Student: The target is precorrin-2 dehydrogenase from a Syntrophomonadaceae bacterium, and the binder is a nanobody. Residues are numbered straight along each chain, not by an antibody scheme.
Target sequence: MIIGGGQVALRKAENLLEYDADIIVVSPRAEKGIESLAQLEKIIWHPRNFALDDLANAFLVFIATDDNRINKQISQLCKEAGILVNAVDDPENCDFYVPSVIRRNSLVLAVSTEGKSPLYAQKLRRELENIVTEAHGKFVDLLGEQRGIIKEKITDINVRQEVFRSLVYSDILELLEAGEEEKARERIRECMSFWLD
Starting nanobody: QVQLQESGGGLVQAGGSLRLSCAASGQTSSIYVMGWFRQAPGKEREFVALIFLSSGYTYYADSVQGRFTISRDNAETTVYLQMNSLKPEDTAVYYCAAEKYFRGIAPKYFDYWGQGTQVTVSS

The two are predicted to dock like this:
């Protein structure tokens, strides 16, 4: 995510596109270059002010506004949410380090050394890719499908917690890793049926 | 491999109390749920109570709700069934059972079983 629509934001969007990044720009106004990229569907542009809800799916945030007060507030919100943030420097500095990222659908892991060793962060990321597989991403998606139902149907917080634990500490992930997706879905249905009735 | 051993069964008069114990041994860190089933002569094995070992959450069959209490020993993988206000219809062989992953309360979901302990409630 890029917060800001000026020439600094445009330059960073263009640089990130070279790395096949999924880019969302949030700004009430944007340079014509940002508008053109959005029209070509190369980026998503939200022509409005930044809002807290924008962090819901953000993993990496670049702050490219000219207001230091807003930049500090956004940086603090990202820190509290566990979201990696970079303040973008002047347009002539095209080089910046990006944390090594693993994405499995909605599951995202970032490895950051706070700039001390980007290469070591990449090495760890590659090692973690063997542990965190596509099955982990599918598992998160299936858990997310149940979350709305659990919150709607179960009002007791202690029961909700045990329902969430029962799904997380199941063999559902093992079934997904074995390629047994239908069996994994049946296991979810069996567990949910017990708790909802 | 997990082994379950029940103890504490016996003969008691109606209105009395008994406390059953079930000790788990072996790879007990793999157990998520422990519970109790019972089987009267000529009947199918039926669910009595369970406890989620990590959270301590408990669940009871309607027939024993308010009379039976399941509990655990946090230092050991041992569960207890305190049976109060016993009735003649509580007469059965009581089985300890354990589940690696919670799938429900049907007997087919439980991975490990004890050999059973007899509880007899006389009128």
């Amino acid at each position: 995510m890029i917060i800001g629509g000026g020439q600094v934001a445009l330059r960073k969007a263009e640089n990130l596109l070279e790395y096949d990044a999924d880019i969302i720009v949030v700004s009430p106004r944007a340079e014509k270059g940002i508008e053109s990229l959005a029209q070509l569907e190369k980026i998503i542009w939200h022509p409005r002010n930044f809002a807290l809800d924008d962090l819901a799916n953000a993993f990496l945030v670049f702050i490219a506004t000219d207001d230091n007060r807003i930049n500090k507030q956004i940086s603090q919100l990202c820190k509290e949410a566990g979201i990696l943030v970079n303040a973008v420097d002047d347009p002539e500095n095209c080089d910046f380090y990006v944390p090594s990222v693993i994405r499995r659908n909605s599951l995202v892991l970032a490895v950051s050394t706070e700039g001390k060793s980007p290469l070591y962060a990449q090495k760890l990321r590659r090692e973690l890719e063997n542990i965190v597989t596509e099955a982990h991403g599918k598992f998160v998606d299936l858990l997310g499908e149940q979350r709305g139902i659990i919150k709607e149907k179960i009002t007791d917080i202690n029961v909700r917690q045990e329902v969430f634990r029962s799904l997380v500490y199941s063999d559902i992930l093992e079934l997904l890793e074995a390629g047994e997706e239908e069996k994994a879905r049946e296991r979810i249905r069996e567990c949910m049926s017990f708790w909802l009735d | 491999q997990v082994q379950l051993q029940e103890s504490g069964g016996g003969l008691v008069q109606a209105g009395g109390s008994l406390r059953l114990s079930c000790a788990a041994s072996g790879q007990t860190s793999s157990i998520y749920v422990m519970g109790w089933f019972r089987q009267a002569p000529g009947k199918e094995r039926e669910f009595v109570a369970l406890i989620f070992l990590s959270s301590g959450y408990t669940y009871y069959a309607d027939s024993v709700q308010g009379r039976f209490t399941i509990s655990r020993d946090n230092a050991e993988t041992t569960v207890y069934l305190q049976m109060n206000s016993l009735k003649p219809e509580d007469t059965a062989v009581y089985y300890c059972a354990a589940e690696k992953y919670f799938r429900g309360i049907a007997p087919k979901y439980f991975d490990y079983w004890g050999q059973g302990t007899q509880v007899t409630v006389s009128s």

Tutor: Keep in mind that the structures are computed models, and that whether a mutation strengthens, weakens or preserves binding was also judged by computation, not measured.

Student: Then the starting nanobody is our first baseline. Take R103I, in CDR3. The binder's R103 lies against the target's R187, so two positive charges sit close together. Which way does the mutation shift predicted affinity?

Tutor: Upward, and by a large margin in the predictions. R103I becomes the new baseline. In the model, I103 still rests against the target's R187 and now reaches E190 as well. A likely reason is that a neutral side chain removes the repulsion between the two arginines while still filling the space.

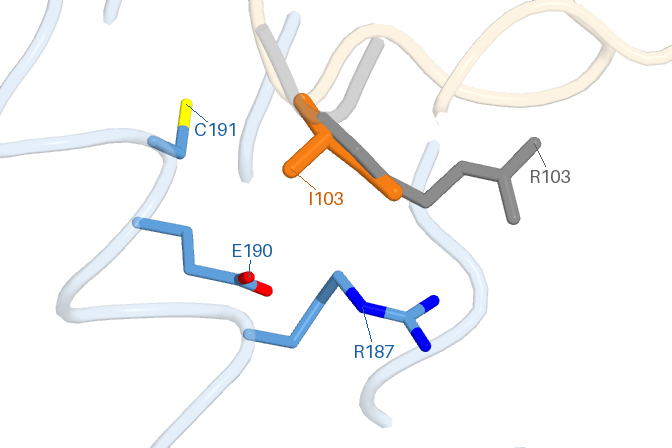
Close-up of R103I, with the old side chain in gray, the new one in orange and the target's R187, E190 and C191 in blue. Here and below, any dashes link polar atoms that lie close in one sampled model; the text counts only contacts that most of the models share.

Student: Staying at that position, consider I103P. The binder's I103 now touches R187 and E190 on the target. Would the proline variant be a stronger or a weaker candidate?

Tutor: Much weaker, according to the prediction, so I103 stays. P103 keeps its contact with the target's R187 but loses E190, and a hydrogen bond appears between the backbones of P103 and the target's C191. That extra bond evidently doesn't compensate. Proline is smaller than isoleucine and stiffens the backbone, which may suit this loop poorly.

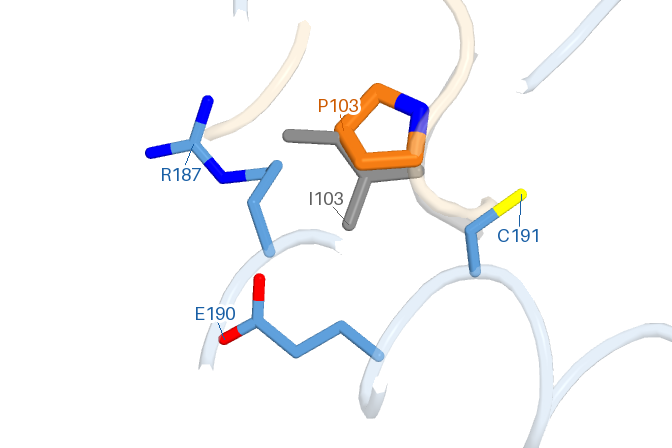
Close-up of I103P, with the target's R187, E190 and C191.

Student: Next is Y101F, also in CDR3. The binder's Y101 lies against S170 and D171 of the target and hydrogen-bonds to E174. I need a binder at least as good as the baseline. Does this one clear the bar?

Tutor: It matches the baseline, as far as the predictions can tell, but it isn't an improvement, so Y101 stays. F101 still covers the target's S170 and D171, and the hydrogen bond to E174 goes with the hydroxyl. Elsewhere, the binder's Y57 loses its contact with E162. The ring's contacts probably matter more here than that one hydrogen bond.

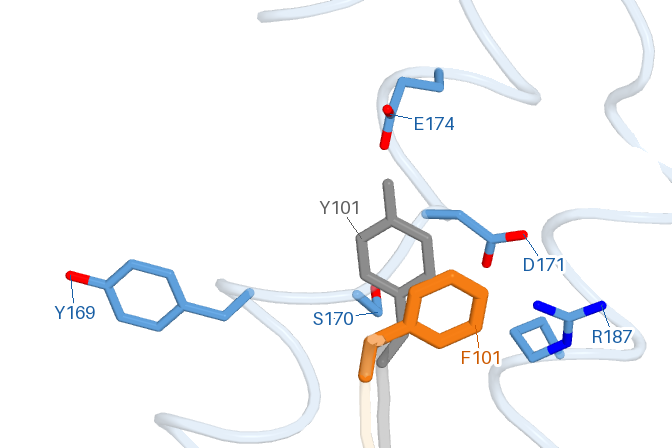
Close-up of Y101F, with the target's Y169, S170, D171, E174 and R187.

Student: Now CDR2, with S55E. The binder's S55 hydrogen-bonds to the target's E162. In which direction should predicted affinity move?

Tutor: Downward; the variant is predicted to bind less well, and S55 is kept. E55 turns up against the target's R165 and no longer bonds to E162. The neighboring S54 on the binder also loses its hydrogen bond to R165. A plausible cause is that the mutation brings a second negative charge near E162, where the small, neutral serine could bond.

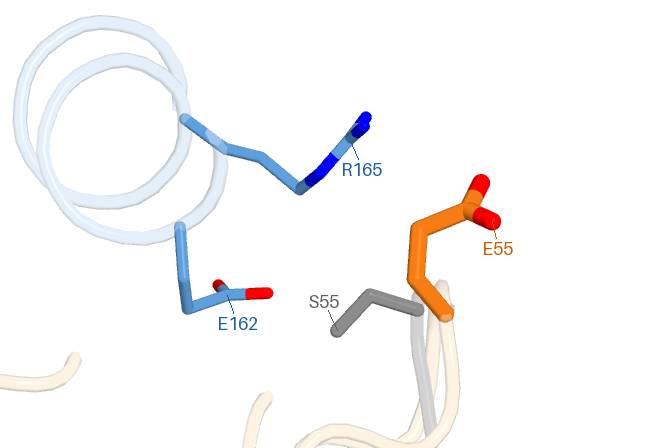
Close-up of S55E, with the target's E162 and R165.

Student: In CDR1 there is Y32V. The binder's Y32 hydrogen-bonds to E162 and to the backbone of R165 and S166, and its ring lies over R165, S166 and Y169, all on the target. Is the valine variant a stronger or a weaker candidate?

Tutor: Weaker, by prediction, so Y32 remains in the baseline. V32 has no lasting contact with the target in the model. Valine has neither the aromatic ring nor the hydroxyl, so it probably can't replace either kind of contact.

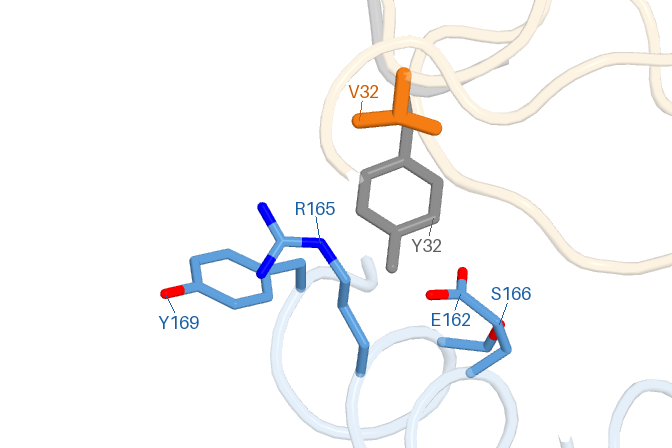
Close-up of Y32V, with the target's E162, R165, S166 and Y169.

Student: Back in CDR3, consider F102L. The binder's F102 sits against S166, F194 and W195 of the target. Is leucine at least as good as the baseline here?

Tutor: No, it is predicted to fall far short, and F102 stays. The model doesn't settle on a dependable placement for this variant, so its new contacts can't be read. Leucine is greasy but not aromatic, and the likely loss is the flat ring beside the target's F194 and W195.

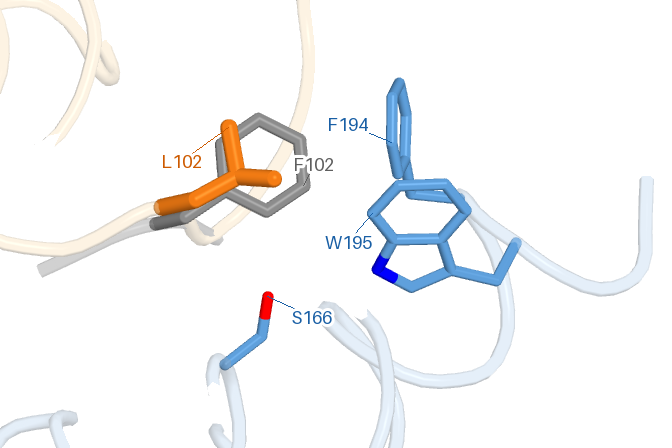
Close-up of F102L, with the target's S166, F194 and W195.

Student: V33G is in CDR1, next to Y32. The binder's V33 has no steady contact with the target. Where does predicted affinity go?

Tutor: Upward, a plain gain in the predictions, and V33G joins the baseline. The contacts don't explain it, though. G33 doesn't touch the target either, and two contacts disappear: the hydrogen bond from the binder's Y32 to E162, and Y57's contact with V159. Any account of the gain would be a guess.

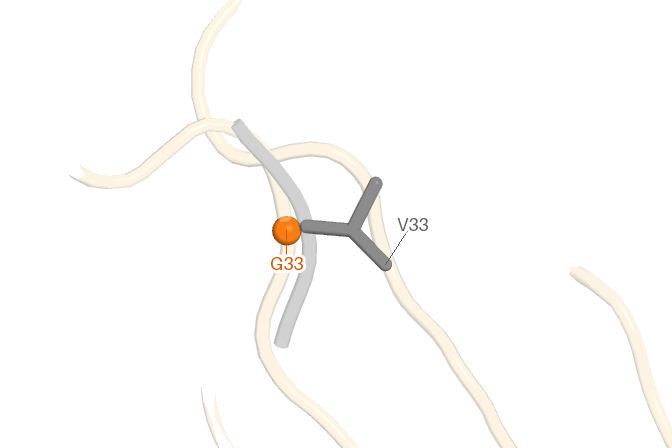
Close-up of V33G, where no target residue is close enough to be drawn.

Student: On that new baseline, take S54W in CDR2. The binder's S54 hydrogen-bonds to the target's R165. Would tryptophan make a stronger or a weaker candidate?

Tutor: A weaker one, the predictions say, so S54 is kept. W54 lies against the target's R165 but no longer hydrogen-bonds to it. Y32's bond to E162 and Y57's contact with V159 both return, yet the variant still loses ground. Perhaps such a large side chain is hard to fit where a small polar one sat.

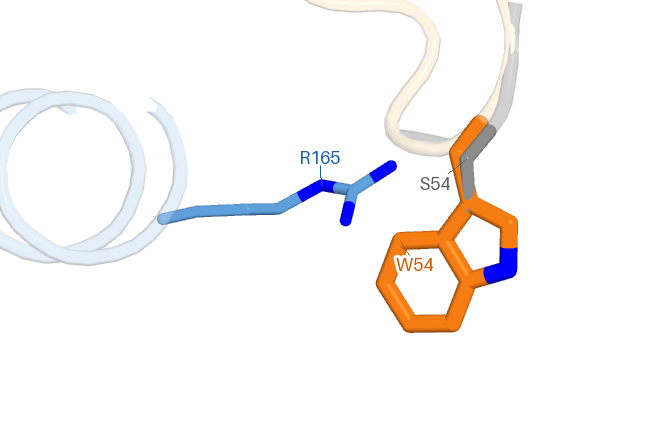
Close-up of S54W, with the target's R165.

Student: A106S is in CDR3. The binder's A106 has no steady contact with the target. Does the serine variant at least equal the baseline?

Tutor: It is expected to equal it without surpassing it, so A106 stays. S106 makes no steady contact either. The change is small and lies away from the target, which fits a neutral result.

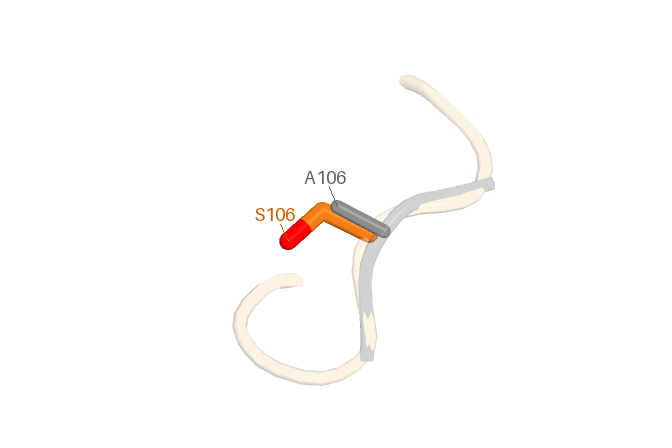
Close-up of A106S, where no target residue is close enough to be drawn.

Student: Y101F can be asked again, because the baseline now carries G33. The binder's Y101 still touches S170 and D171 and hydrogen-bonds to E174 on the target. Which way does predicted affinity go this time?

Tutor: Neither way; the two are again predicted to be about equal, and Y101 stays. F101 keeps S170 and D171, gives up the bond to E174 and gains contact with the target's R187. That agrees with the earlier result: an aromatic ring seems to be enough here, with or without the hydroxyl.

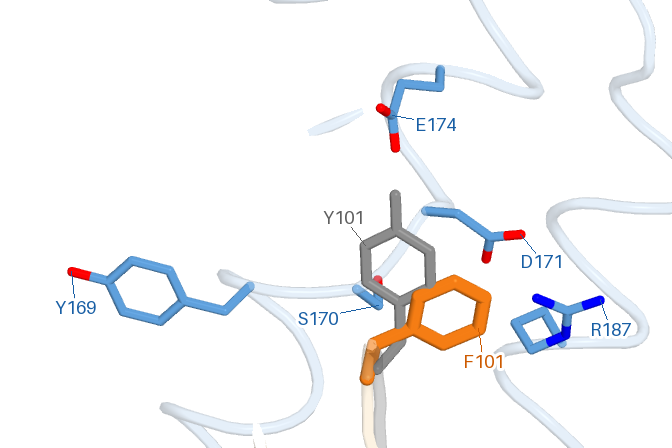
Close-up of Y101F on the later baseline, with the target's Y169, S170, D171, E174 and R187.

Student: F102L can be retried on this baseline too. The binder's F102 still covers S166, F194 and W195 of the target. Is the variant a stronger or a weaker candidate now?

Tutor: Far weaker, again by prediction, and F102 stays. This time the contacts can be read. L102 touches S166 and hydrogen-bonds to it through its own backbone, but F194 and W195 are lost. Nearby, the binder's Y101 gains contact with E174, and I103 trades E190 for C191. The hydrogen bonds from Y32 to the backbone of S166 and from S54 to R165 are gone. Losing the aromatic contacts is the simplest explanation.

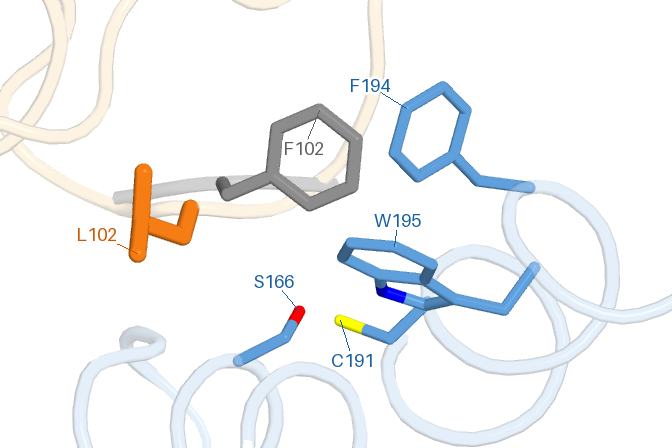
Close-up of F102L on the later baseline, with the target's S166, C191, F194 and W195.

Student: G104Y puts a large side chain into CDR3. The binder's G104 only grazes F194 on the target. Does tyrosine there hold up against the baseline?

Tutor: No, it is predicted to fall short, and G104 is retained. Y104 does settle against the target's F194, and Y32 regains its bond to E162, but the binder's F102 loses its contact with S166. The added bulk may disturb neighbors that were already well placed, so more contact at one position isn't always a net gain.

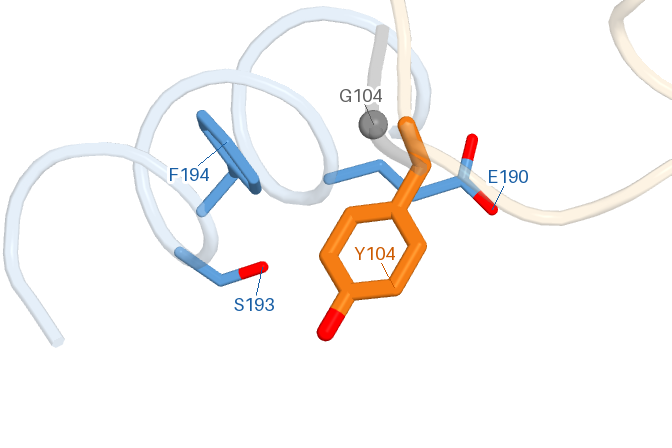
Close-up of G104Y, with the target's E190, S193 and F194.

Student: Y32G returns to CDR1. On this baseline the binder's Y32 lies against R165 and Y169 of the target and hydrogen-bonds to the backbone of S166. What happens to predicted affinity?

Tutor: It drops sharply in the predictions, so Y32 stays. The variant has no reliable modelled placement, so there are no new contacts to describe. Glycine has no side chain to supply what the tyrosine gave, which is in line with the poor showing of valine.

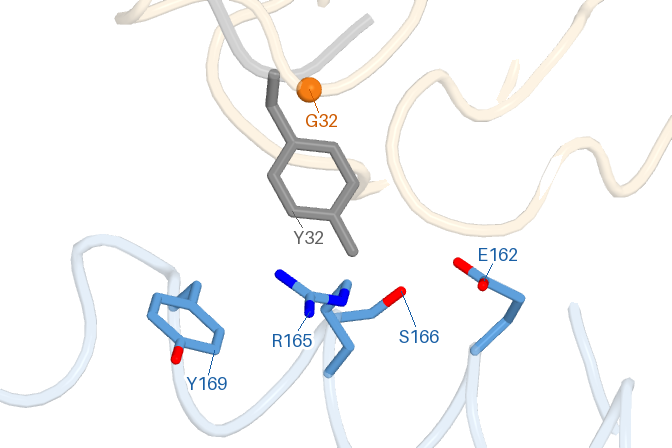
Close-up of Y32G, with the target's E162, R165, S166 and Y169.

Student: Y101E puts a negative charge in CDR3. The binder's Y101 touches S170 and D171 and hydrogen-bonds to E174, all on the target. Stronger or weaker candidate?

Tutor: Much weaker, as predicted, and Y101 remains. Again the model gives no trustworthy placement to read. The likely problem is charge: the target's D171 and E174 are both acidic, so a glutamate would face like charges and also lack the ring that phenylalanine preserved.

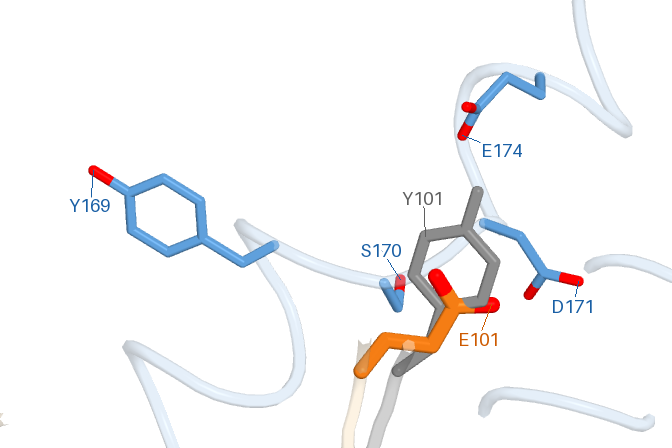
Close-up of Y101E, with the target's Y169, S170, D171 and E174.

Student: F52Y, in CDR2, adds only a hydroxyl. The binder's F52 rests against E162 and W195 of the target. Is the variant at least as good as the baseline?

Tutor: No; the predictions put it far below, and F52 is kept. The pose is too uncertain to show where Y52 would go. One possibility is that this spot has no room for the extra polar group, but with no contacts to read, that is only a tentative inference.

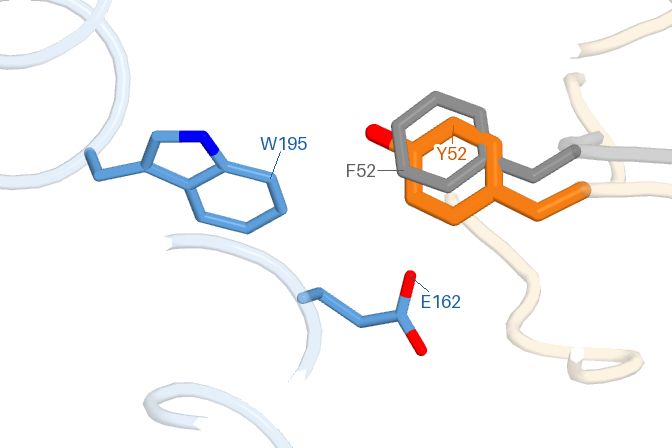
Close-up of F52Y, with the target's E162 and W195.

Student: F102M tries another flexible, greasy side chain in CDR3. The binder's F102 covers S166, F194 and W195 on the target. Which direction for predicted affinity?

Tutor: Steeply downward, by prediction, so F102 holds its place. M102 keeps S166 and F194 but loses W195, and the binder's Y109 loses its contact with E190, though not its hydrogen bond there. As with leucine, the missing aromatic ring is the probable cause.

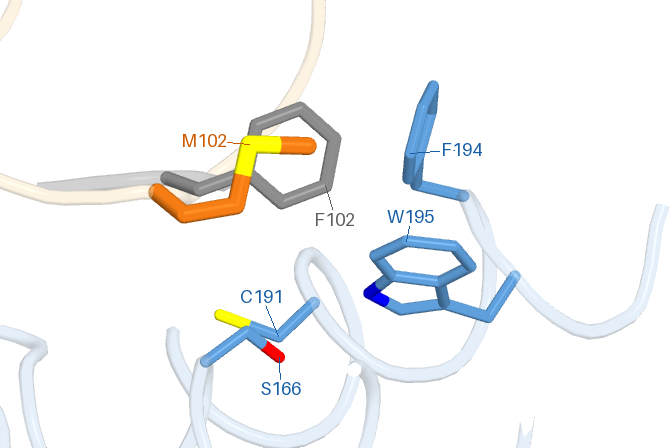
Close-up of F102M, with the target's S166, C191, F194 and W195.

Student: I105Y goes the other way, from aliphatic to aromatic, still in CDR3. The binder's I105 sits against the target's F194. Would the tyrosine variant be stronger or weaker?

Tutor: Far weaker, the predictions indicate, and I105 stays. Y105 still touches F194, and Y32 regains its bond to E162, so the listed contacts don't account for the drop. Tyrosine's greater size and its polar hydroxyl may fit badly here, but the model doesn't show that directly.

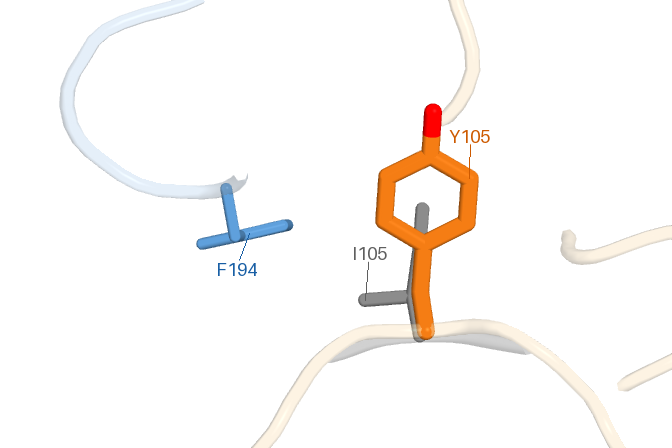
Close-up of I105Y, with the target's F194.

Student: Y57W is in CDR2. The binder's Y57 lies against E162 and W195 of the target. Does tryptophan meet the baseline?

Tutor: Yes, and it is predicted to surpass it by a plain margin, so Y57W is carried forward. W57 keeps E162 and W195 and adds F194, while the binder's I103 gains contact with C191. The larger aromatic surface probably covers more of the target's own aromatic patch.

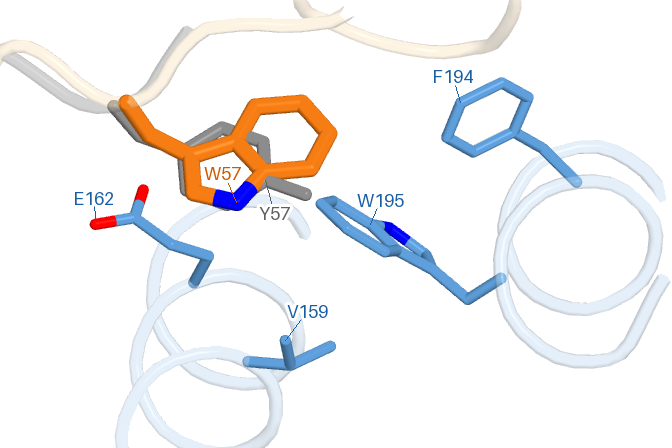
Close-up of Y57W, with the target's V159, E162, F194 and W195.

Student: So which design is the overall best?

Tutor: This last one. It combines R103I, V33G and Y57W, and it is predicted to be a far stronger binder than the starting nanobody.
Final nanobody: QVQLQESGGGLVQAGGSLRLSCAASGQTSSIYGMGWFRQAPGKEREFVALIFLSSGWTYYADSVQGRFTISRDNAETTVYLQMNSLKPEDTAVYYCAAEKYFIGIAPKYFDYWGQGTQVTVSS

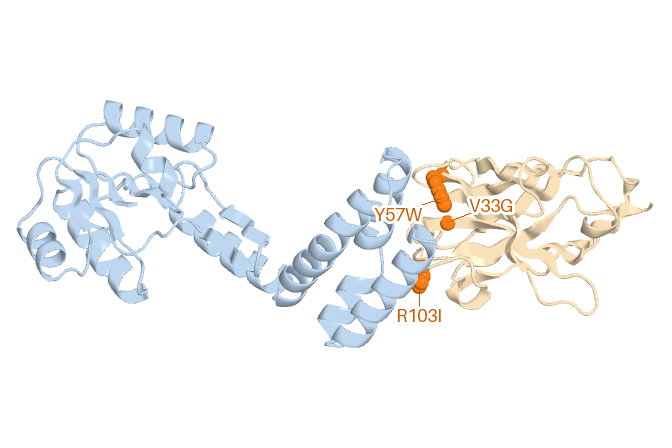
The whole final complex, with the target in pale blue, the binder in pale orange and the side chains that differ from the start as orange spheres.

Student: What does this target want from a binder, then?

Tutor: Mainly aromatic side chains around its F194 and W195. The predictions favor phenylalanine at 102, where leucine and methionine both do far worse, phenylalanine rather than tyrosine at 52, and tryptophan over tyrosine at 57. Tyrosine at 32 also looks important, since valine and glycine both lose ground. At 101 an aromatic ring is favored, and tyrosine and phenylalanine look interchangeable.

Student: And the rest of the interface?

Tutor: Isoleucine is favored at 103, beside the target's R187 and E190, over both arginine and proline, and at 105, beside F194, over tyrosine. Serines at 54 and 55 suit the charged pair R165 and E162 better than the tryptophan and glutamate tried there. Glycine is preferred to tyrosine at 104 and to valine at 33, the latter for no visible reason, while 106 accepts alanine or serine. The binder's Y59 and Y109 touch F194 and E190, but no variant tests them.

Student: What should a designer avoid?

Tutor: The predictions advise against positive charge next to the target's R187, negative charge near its E162, D171 and E174, and proline at 103. They also warn against adding bulk just because it gains a contact: it helps at 57, but not at 54, 104 or 105.